An exposed phenylalanine on a helix of the target, a phage tail assembly protein from Stenotrophomonas, lay among aromatic and aliphatic side chains of the starting antibody Fv. The complexes described here were modelled, and every binding outcome is a prediction drawn from them rather than a measurement.

Target sequence: MLRLARTNTVHLPVELRIPTDQPNVFATGTIQCQVKILAREEIKAIQDNPVEDEEYLRKILVSVAGLGDADGKAIEGDAALEEVFNGPFFAFLQPAIIGAYFDQFGRAHVKNSKPSRGR

Starting design: VH: EVQLVQSGAEVKKPGSSVKVSCKASGGTLRKYVISWVRQAPGQGLEWMGGIVPKDGKTNYAQKFQGRVTITADESTSTAYMELSSLRSEDTAVYYCARRGFTVLEYAYSWGQGTLVTVSS VL: NFMLTQPHSVSESPGKTVTISCTRSSGSIISGGAYWYQQRPGSAPTTVIYRFFYRPSGVPDRFSGSIDSSSNSASLTISGLKTEDEADYYCQSYDKKKKIMVFGGGTKLTVL

Predicted complex (target, then binder):
Amino acid sequence: MLRLARTNTVHLPVELRIPTDQPNVFATGTIQCQVKILAREEIKAIQDNPVEDEEYLRKILVSVAGLGDADGKAIEGDAALEEVFNGPFFAFLQPAIIGAYFDQFGRAHVKNSKPSRGR
Amino acid sequence: EVQLVQSGAEVKKPGSSVKVSCKASGGTLRKYVISWVRQAPGQGLEWMGGIVPKDGKTNYAQKFQGRVTITADESTSTAYMELSSLRSEDTAVYYCARRGFTVLEYAYSWGQGTLVTVSS
Amino acid sequence: NFMLTQPHSVSESPGKTVTISCTRSSGSIISGGAYWYQQRPGSAPTTVIYRFFYRPSGVPDRFSGSIDSSSNSASLTISGLKTEDEADYYCQSYDKKKKIMVFGGGTKLTVL
């Protein structure tokens, strides 16, 4: 039985590749984001007046789970959002979340491009 | 896929101006950021400036501030770069390039280039 | 402004792997990003890597990007070299505060 959510939010798994203090060595893992499913009118508004990744994320990103600090302690709630928007790894978190969002929901939002990552 | 088609090669005298056009076929400029990059013979790529057509904001490299003007005409889907007070050192191929705003469209796509020769 | 330093030239045999470095002189390369362009003789540049390690559609997966934050550098790696890979390669980063683009001096790749 397929159940539809009561709200316009769903969970989105996001695969990450984050640089470490060792050259060319990456920490990898999957985090769980709660994201909005945008209405058709909202999608069209963004298509007509595009915005950068950070502003896009501020429209869709509700929560982030699965981040830890250097000691392995969980980063949760508003602190996790703060990491995505203002933390030292924002340049890796933001594109990964946006990329996963478009892979899952995306052809209505953006046409003709599909990012891929090097190994 | 939106292609960028630039105006043809030009020969100019020192002290004159040149205006190179860059037309986006099959699309609208408001979806893009446009950059202008030149390459003198045997040299590397040099950023001149860019424009965000949806709000008209421009940025110019310090070296060209005061000599370069970048504009966009959304009705014709065409961007322009005008370089004034030309000198022989301005002989180069001039490229326009466009990118989108999100990670899916952030890669620059380049026009074919326009050779501008400045000689007396 | 900052500078991006690349080796002037590199060479390697077909089928082998080459790595081209790009070191940023000031400000974080993580903040500015790292972008790579290929230019064959007589042709316009084409993007092969953007935002450190993303490939545009159509770029083969033997092209990959990496970073070393401790040395403030990015690298382009091309594995399984083909003669068609012989080109000039430019790295590029942004000054995010001033909203300007800066290119490296370029690297001539020769495939022998």

Numbering is sequential along each chain, with binder residues marked VH or VL. That phenylalanine, target F92, was met by VL I30, F52, F53 and I67, while nearby target P95 lay against VL R51, VL Y54 and VH V103. VH F101 covered the target loop from P50 to E52, and VH T102 and L104 rested on target F102. Salt bridges joined VH R99 to target E52 and VL R51 to target D53. Each variant was made from the best design so far and compared with it.

The substitution Y to G at position 54 of VL gave weaker predicted binding than the starting design. The tyrosine, in CDR-L2, had rested against target P95, a favourable pairing of an aromatic face with a proline ring. Glycine made no lasting contact, and the hydrogen bond from VL S66 to target N24 also disappeared.

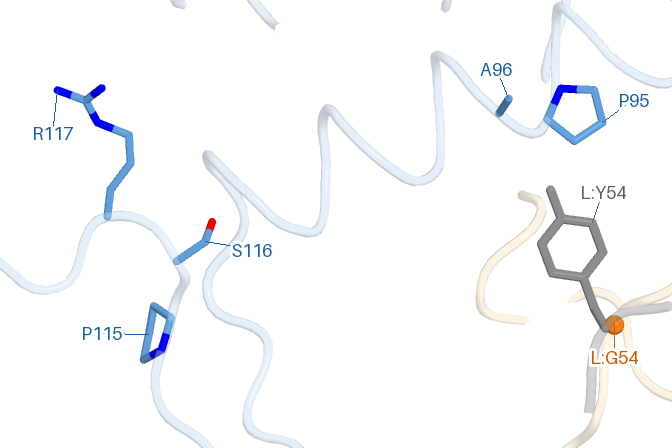
Y to G at VL position 54, with the old side chain in gray, the new residue in orange and target P95, A96, P115, S116 and R117 in blue. In every panel, a dashed line is a polar contact in that particular model; the text counts only contacts that most of the models share.

With F to M at position 52 of VL, the modelled interface deteriorated sharply. This CDR-L2 phenylalanine had packed against target F92, and the variant could not be placed on the target with confidence. Methionine is hydrophobic but flexible, and probably could not reproduce the fit of one ring against another.

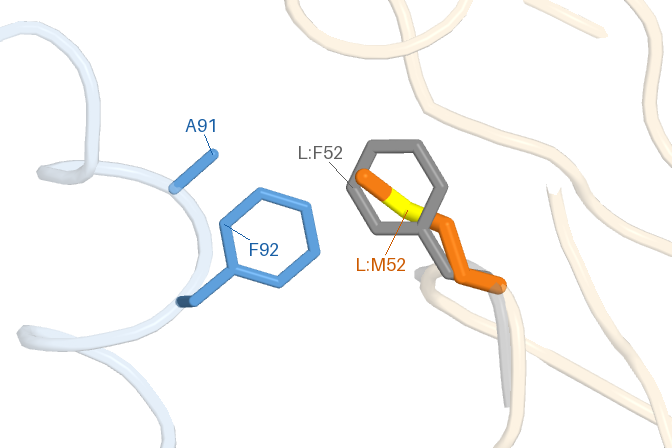
F to M at VL position 52, beside target A91 and F92.

Changing F to V at position 101 of VH produced a large predicted loss. The CDR-H3 phenylalanine had lain across target P50, V51 and E52, whereas no reliable pose emerged with valine. A short, branched side chain presumably covered too little of this loop.

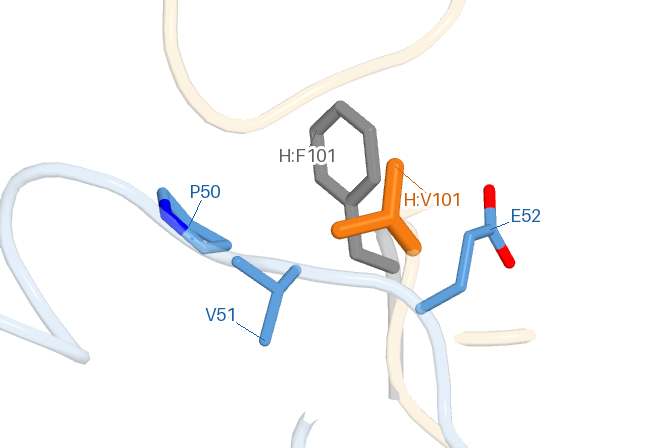
F to V at VH position 101, with target P50, V51 and E52.

The variant with F to R at position 101 of VH underperformed badly in silico. Arginine could in principle pair with target E52, but the model settled on no dependable arrangement. Length and positive charge appeared to be poor replacements for a ring lying on target P50 and V51.

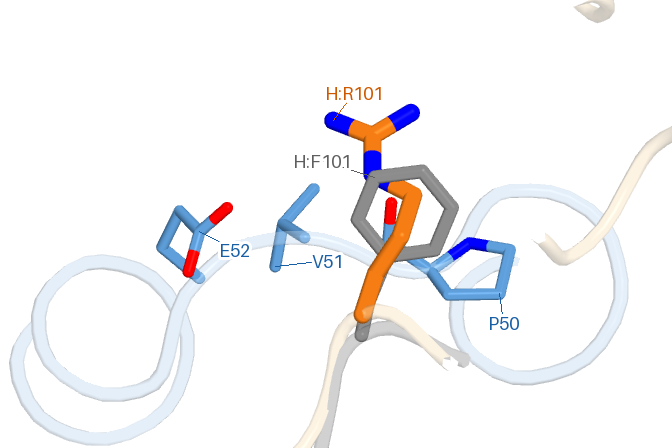
F to R at VH position 101, facing target P50, V51 and E52.

For F to I at position 101 of VH, predicted binding was much weaker. Packing on the target loop again gave way to an uncertain pose. Since isoleucine is strongly nonpolar, the result suggested that hydrophobicity without the appropriate shape was insufficient here.

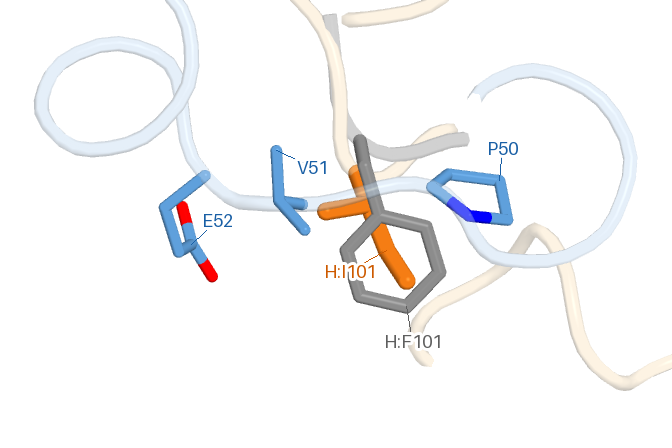
F to I at VH position 101, alongside target P50, V51 and E52.

Substituting Y to P at position 50 of VL brought a large predicted loss. This framework tyrosine had no persistent contact with the target, so lost contacts did not explain why the variant lacked a trustworthy pose. Proline restricts the backbone and removes an amide hydrogen, and may have distorted the adjoining CDR-L2.

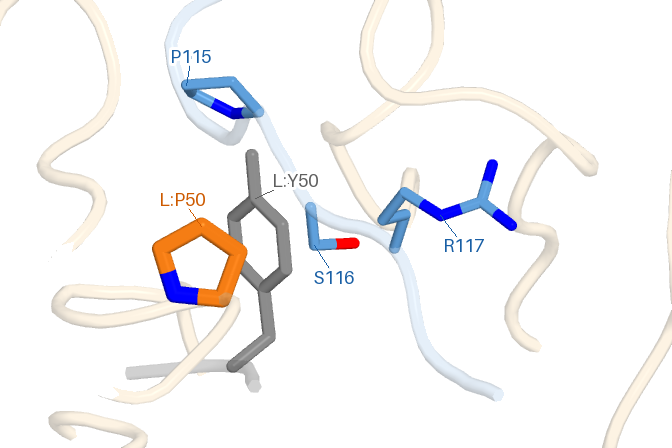
Y to P at VL position 50, with target P115, S116 and R117.

After Y to L at position 54 of VL, the modelled interface deteriorated severely. The tyrosine had packed on target P95, but the leucine variant could not be positioned reliably. Both replacements at this position were consistent with a preference for the aromatic ring, although the contacts did not show why leucine cost more than glycine.

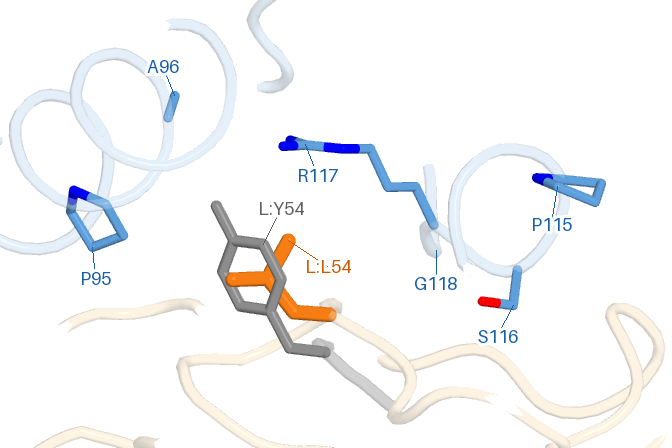
Y to L at VL position 54, with target P95, A96 and the stretch from P115 to G118.

The substitution F to W at position 101 of VH weakened predicted binding. The loss was smaller than with valine, arginine or isoleucine, though this pose too was uncertain. An aromatic face may have partly suited target P50, V51 and E52, with the larger indole fitting less well than phenylalanine. The starting design remained the best design so far.

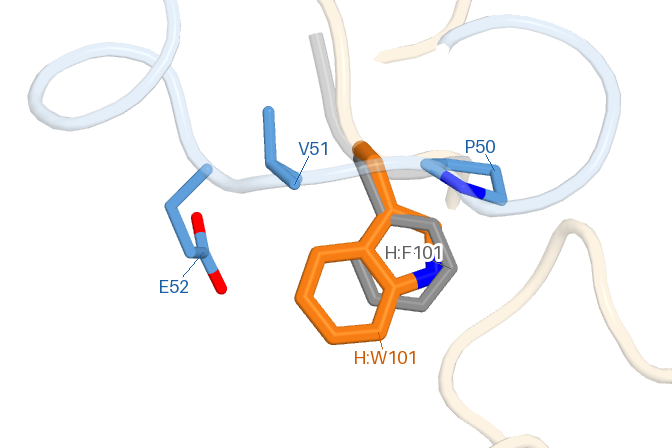
F to W at VH position 101, next to target P50, V51 and E52.

Changing V to H at position 103 of VH gave a large predicted gain, and the substitution was carried forward. Like valine, the CDR-H3 histidine made a backbone hydrogen bond to target D53 and packed on target P95 and I98. The pose shifted, and VH R99 lost its salt bridge with target E52 while VH F101 lost its packing on target V51. The contacts alone therefore did not explain the gain, though the flat, partly polar imidazole may have fitted the helix surface more closely.

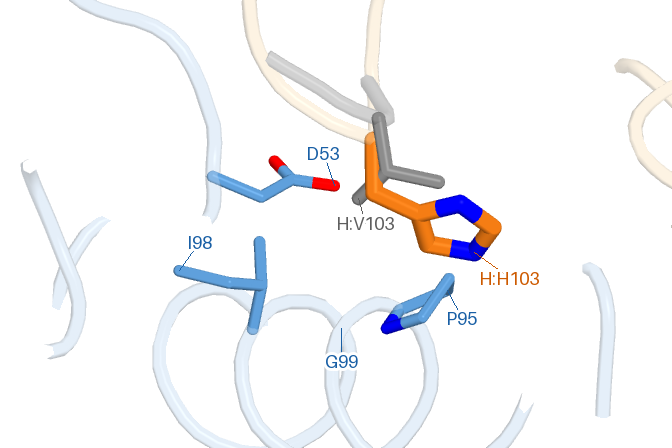
V to H at VH position 103, among target D53, P95, I98 and G99.

The variant with R to F at position 30 of VH underperformed the new best design so far in silico. In that design, the CDR-H1 arginine only grazed target D48, N49 and P50. Phenylalanine held no stable contact, and the pose moved, bringing VL I67 against target P19. A flexible cation probably suited this polar, acidic edge better than a nonpolar ring.

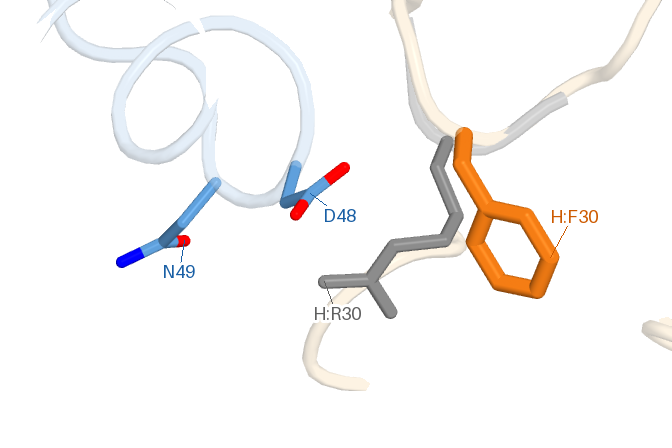
R to F at VH position 30, near target D48 and N49.

With R to L at position 51 of VL, predicted binding was far weaker. The CDR-L2 arginine had both formed a salt bridge with target D53 and packed on target P95. Leucine kept the proline contact in a shifted pose but could not pair with the carboxylate, which pointed to the salt bridge as the important loss.

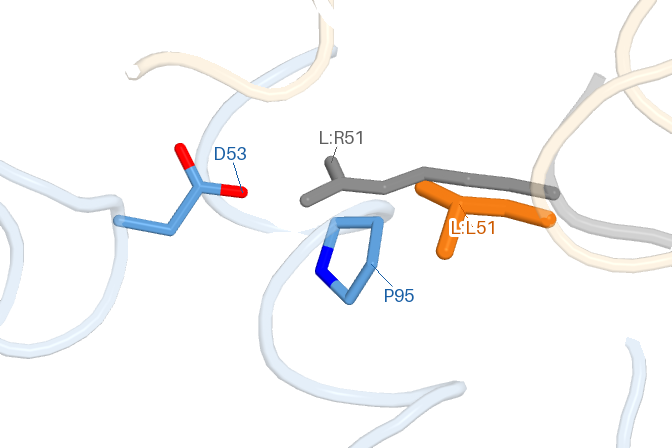
R to L at VL position 51, with target D53 and P95.

The substitution H to N at position 103 of VH resulted in a predicted loss. Asparagine retained the backbone hydrogen bond to target D53 and the packing on target P95, and added a hydrogen bond to that proline's backbone, but no longer packed on target I98. The pose shifted, and VH F101 regained target V51. The added contacts apparently did not compensate for a ring that reached the hydrophobic isoleucine.

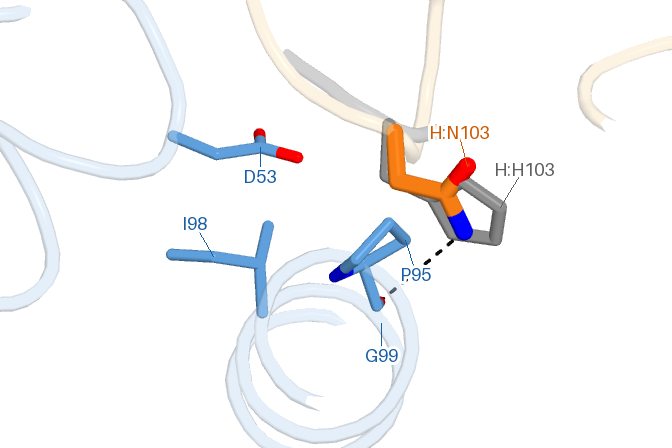
H to N at VH position 103, beside target D53, P95, I98 and G99.

On changing K to G at position 54 of VH, the modelled interface deteriorated greatly. The CDR-H2 lysine had donated a hydrogen bond to the backbone of target P50, which glycine did not replace. As the pose moved, VL I67 also lost its backbone hydrogen bond with target N24 and its packing on target F26. The lysine may thus have helped to hold the orientation of the whole Fv, although glycine could also have loosened its own loop.

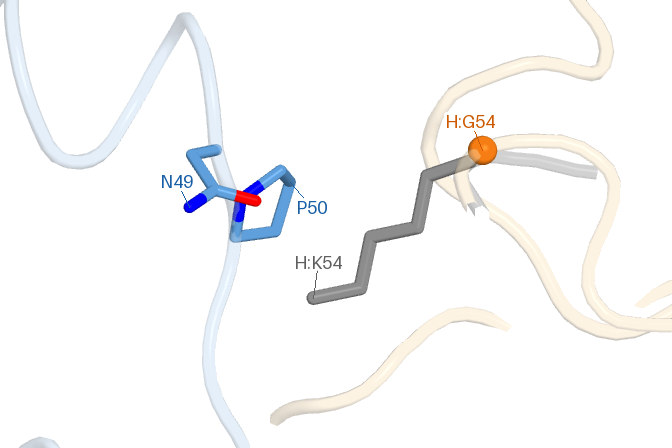
K to G at VH position 54, near target N49 and P50.

For R to T at position 30 of VH, predicted binding was weaker. Threonine did not sustain even the light contact that arginine made around target D48, and the shifted pose again placed VL I67 on target P19. With a small polar residue and a large nonpolar one both falling short, arginine's reach and charge seemed the likeliest advantages.

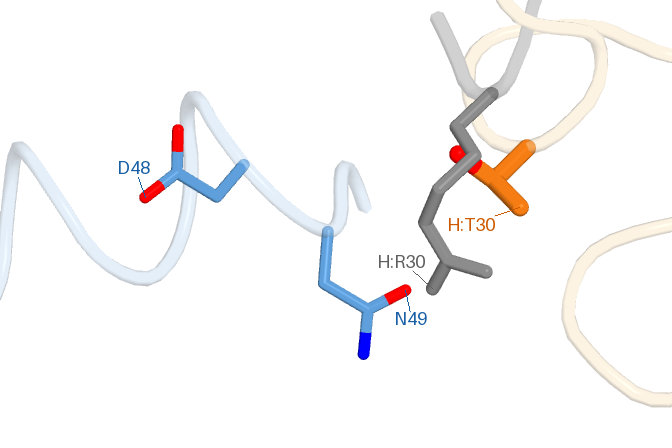
R to T at VH position 30, with target D48 and N49.

The variant with F to W at position 52 of VL underperformed by a wide margin in silico. Tryptophan kept the contact with target F92 and extended to target A91 and P95. However, VL R51 no longer packed on target P95, and target N24 lost both its packing with VL S66 and its backbone hydrogen bond with VL I67. The bulkier ring probably won its extra surface by displacing neighbouring interactions.

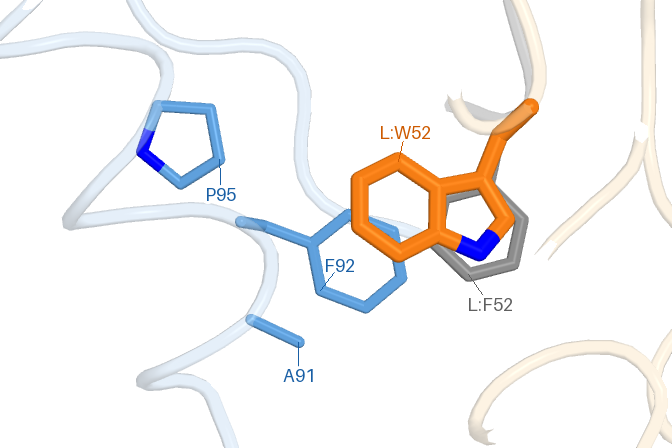
F to W at VL position 52, alongside target A91, F92 and P95.

With T to L at position 102 of VH, the modelled interface improved, and the substitution was retained. The CDR-H3 threonine had only brushed target V51, D53, Y56, I98 and F102. In an adjusted pose, leucine packed against target E52, Y56 and F102. Its longer nonpolar side chain plausibly filled a partly aromatic recess that threonine had left open.

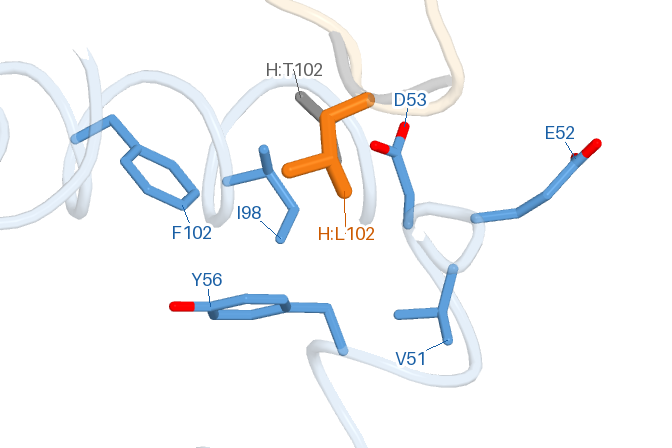
T to L at VH position 102, among target V51, E52, D53, Y56, I98 and F102.

Substituting R to I at position 99 of VH caused a large predicted loss. In the best design so far this arginine made only marginal contact with target E52, yet the isoleucine variant had no convincing pose. So faint a contact did not account for the result. Arginine may have supported the shape of CDR-H3 or supplied favourable charge near the acidic target loop.

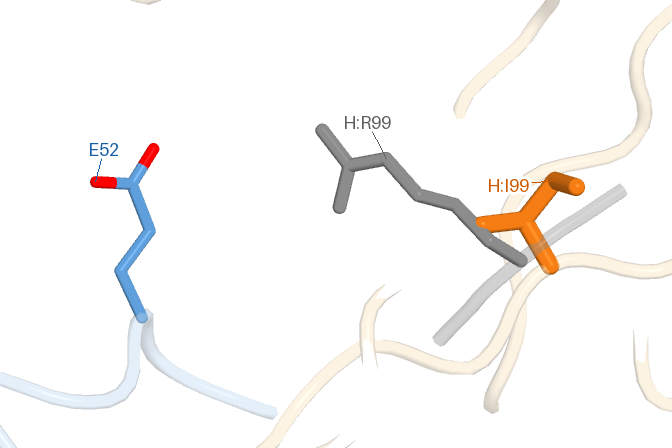
R to I at VH position 99, near target E52.

The best design overall combined V to H at position 103 and T to L at position 102, both in VH. Its predicted binding was far stronger than that of the starting design, and its interface was modelled with confidence.

Final design: VH: EVQLVQSGAEVKKPGSSVKVSCKASGGTLRKYVISWVRQAPGQGLEWMGGIVPKDGKTNYAQKFQGRVTITADESTSTAYMELSSLRSEDTAVYYCARRGFLHLEYAYSWGQGTLVTVSS VL: NFMLTQPHSVSESPGKTVTISCTRSSGSIISGGAYWYQQRPGSAPTTVIYRFFYRPSGVPDRFSGSIDSSSNSASLTISGLKTEDEADYYCQSYDKKKKIMVFGGGTKLTVL

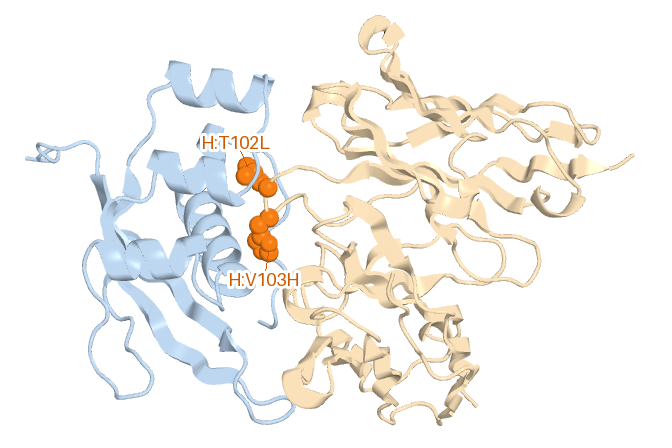
The whole final complex, with the target in pale blue, the binder in pale orange and the substituted side chains, VH L102 and H103, as orange spheres.

Taken together, the predictions favoured a binder with closely fitted side chains in CDR-H3. VH position 101 was best served by phenylalanine over target P50, V51 and E52, position 102 by leucine against target Y56 and F102, and position 103 by histidine against target P95 and I98. In VL, they favoured phenylalanine at position 52 against target F92. VL I30, F53 and I67 completed that cluster, VL framework residues 66 to 68 met target P23 and N24, and VH L104 lay on target F102 and P115, but none of these positions was varied.

Around this packing, the predictions favoured long basic side chains: VL R51 for its salt bridge with target D53, VH K54 beside target P50, VH R99 near target E52, and VH R30, which hydrogen-bonded to the backbone of target D48 in the final model. They also favoured keeping the tyrosines at VL positions 50 and 54, although neither was among the final model's main contacts. The changes to avoid, on this computed evidence, were removing those positive charges, placing proline beside CDR-L2, exchanging interface rings for nonaromatic side chains, and enlarging a well-fitted phenylalanine to tryptophan.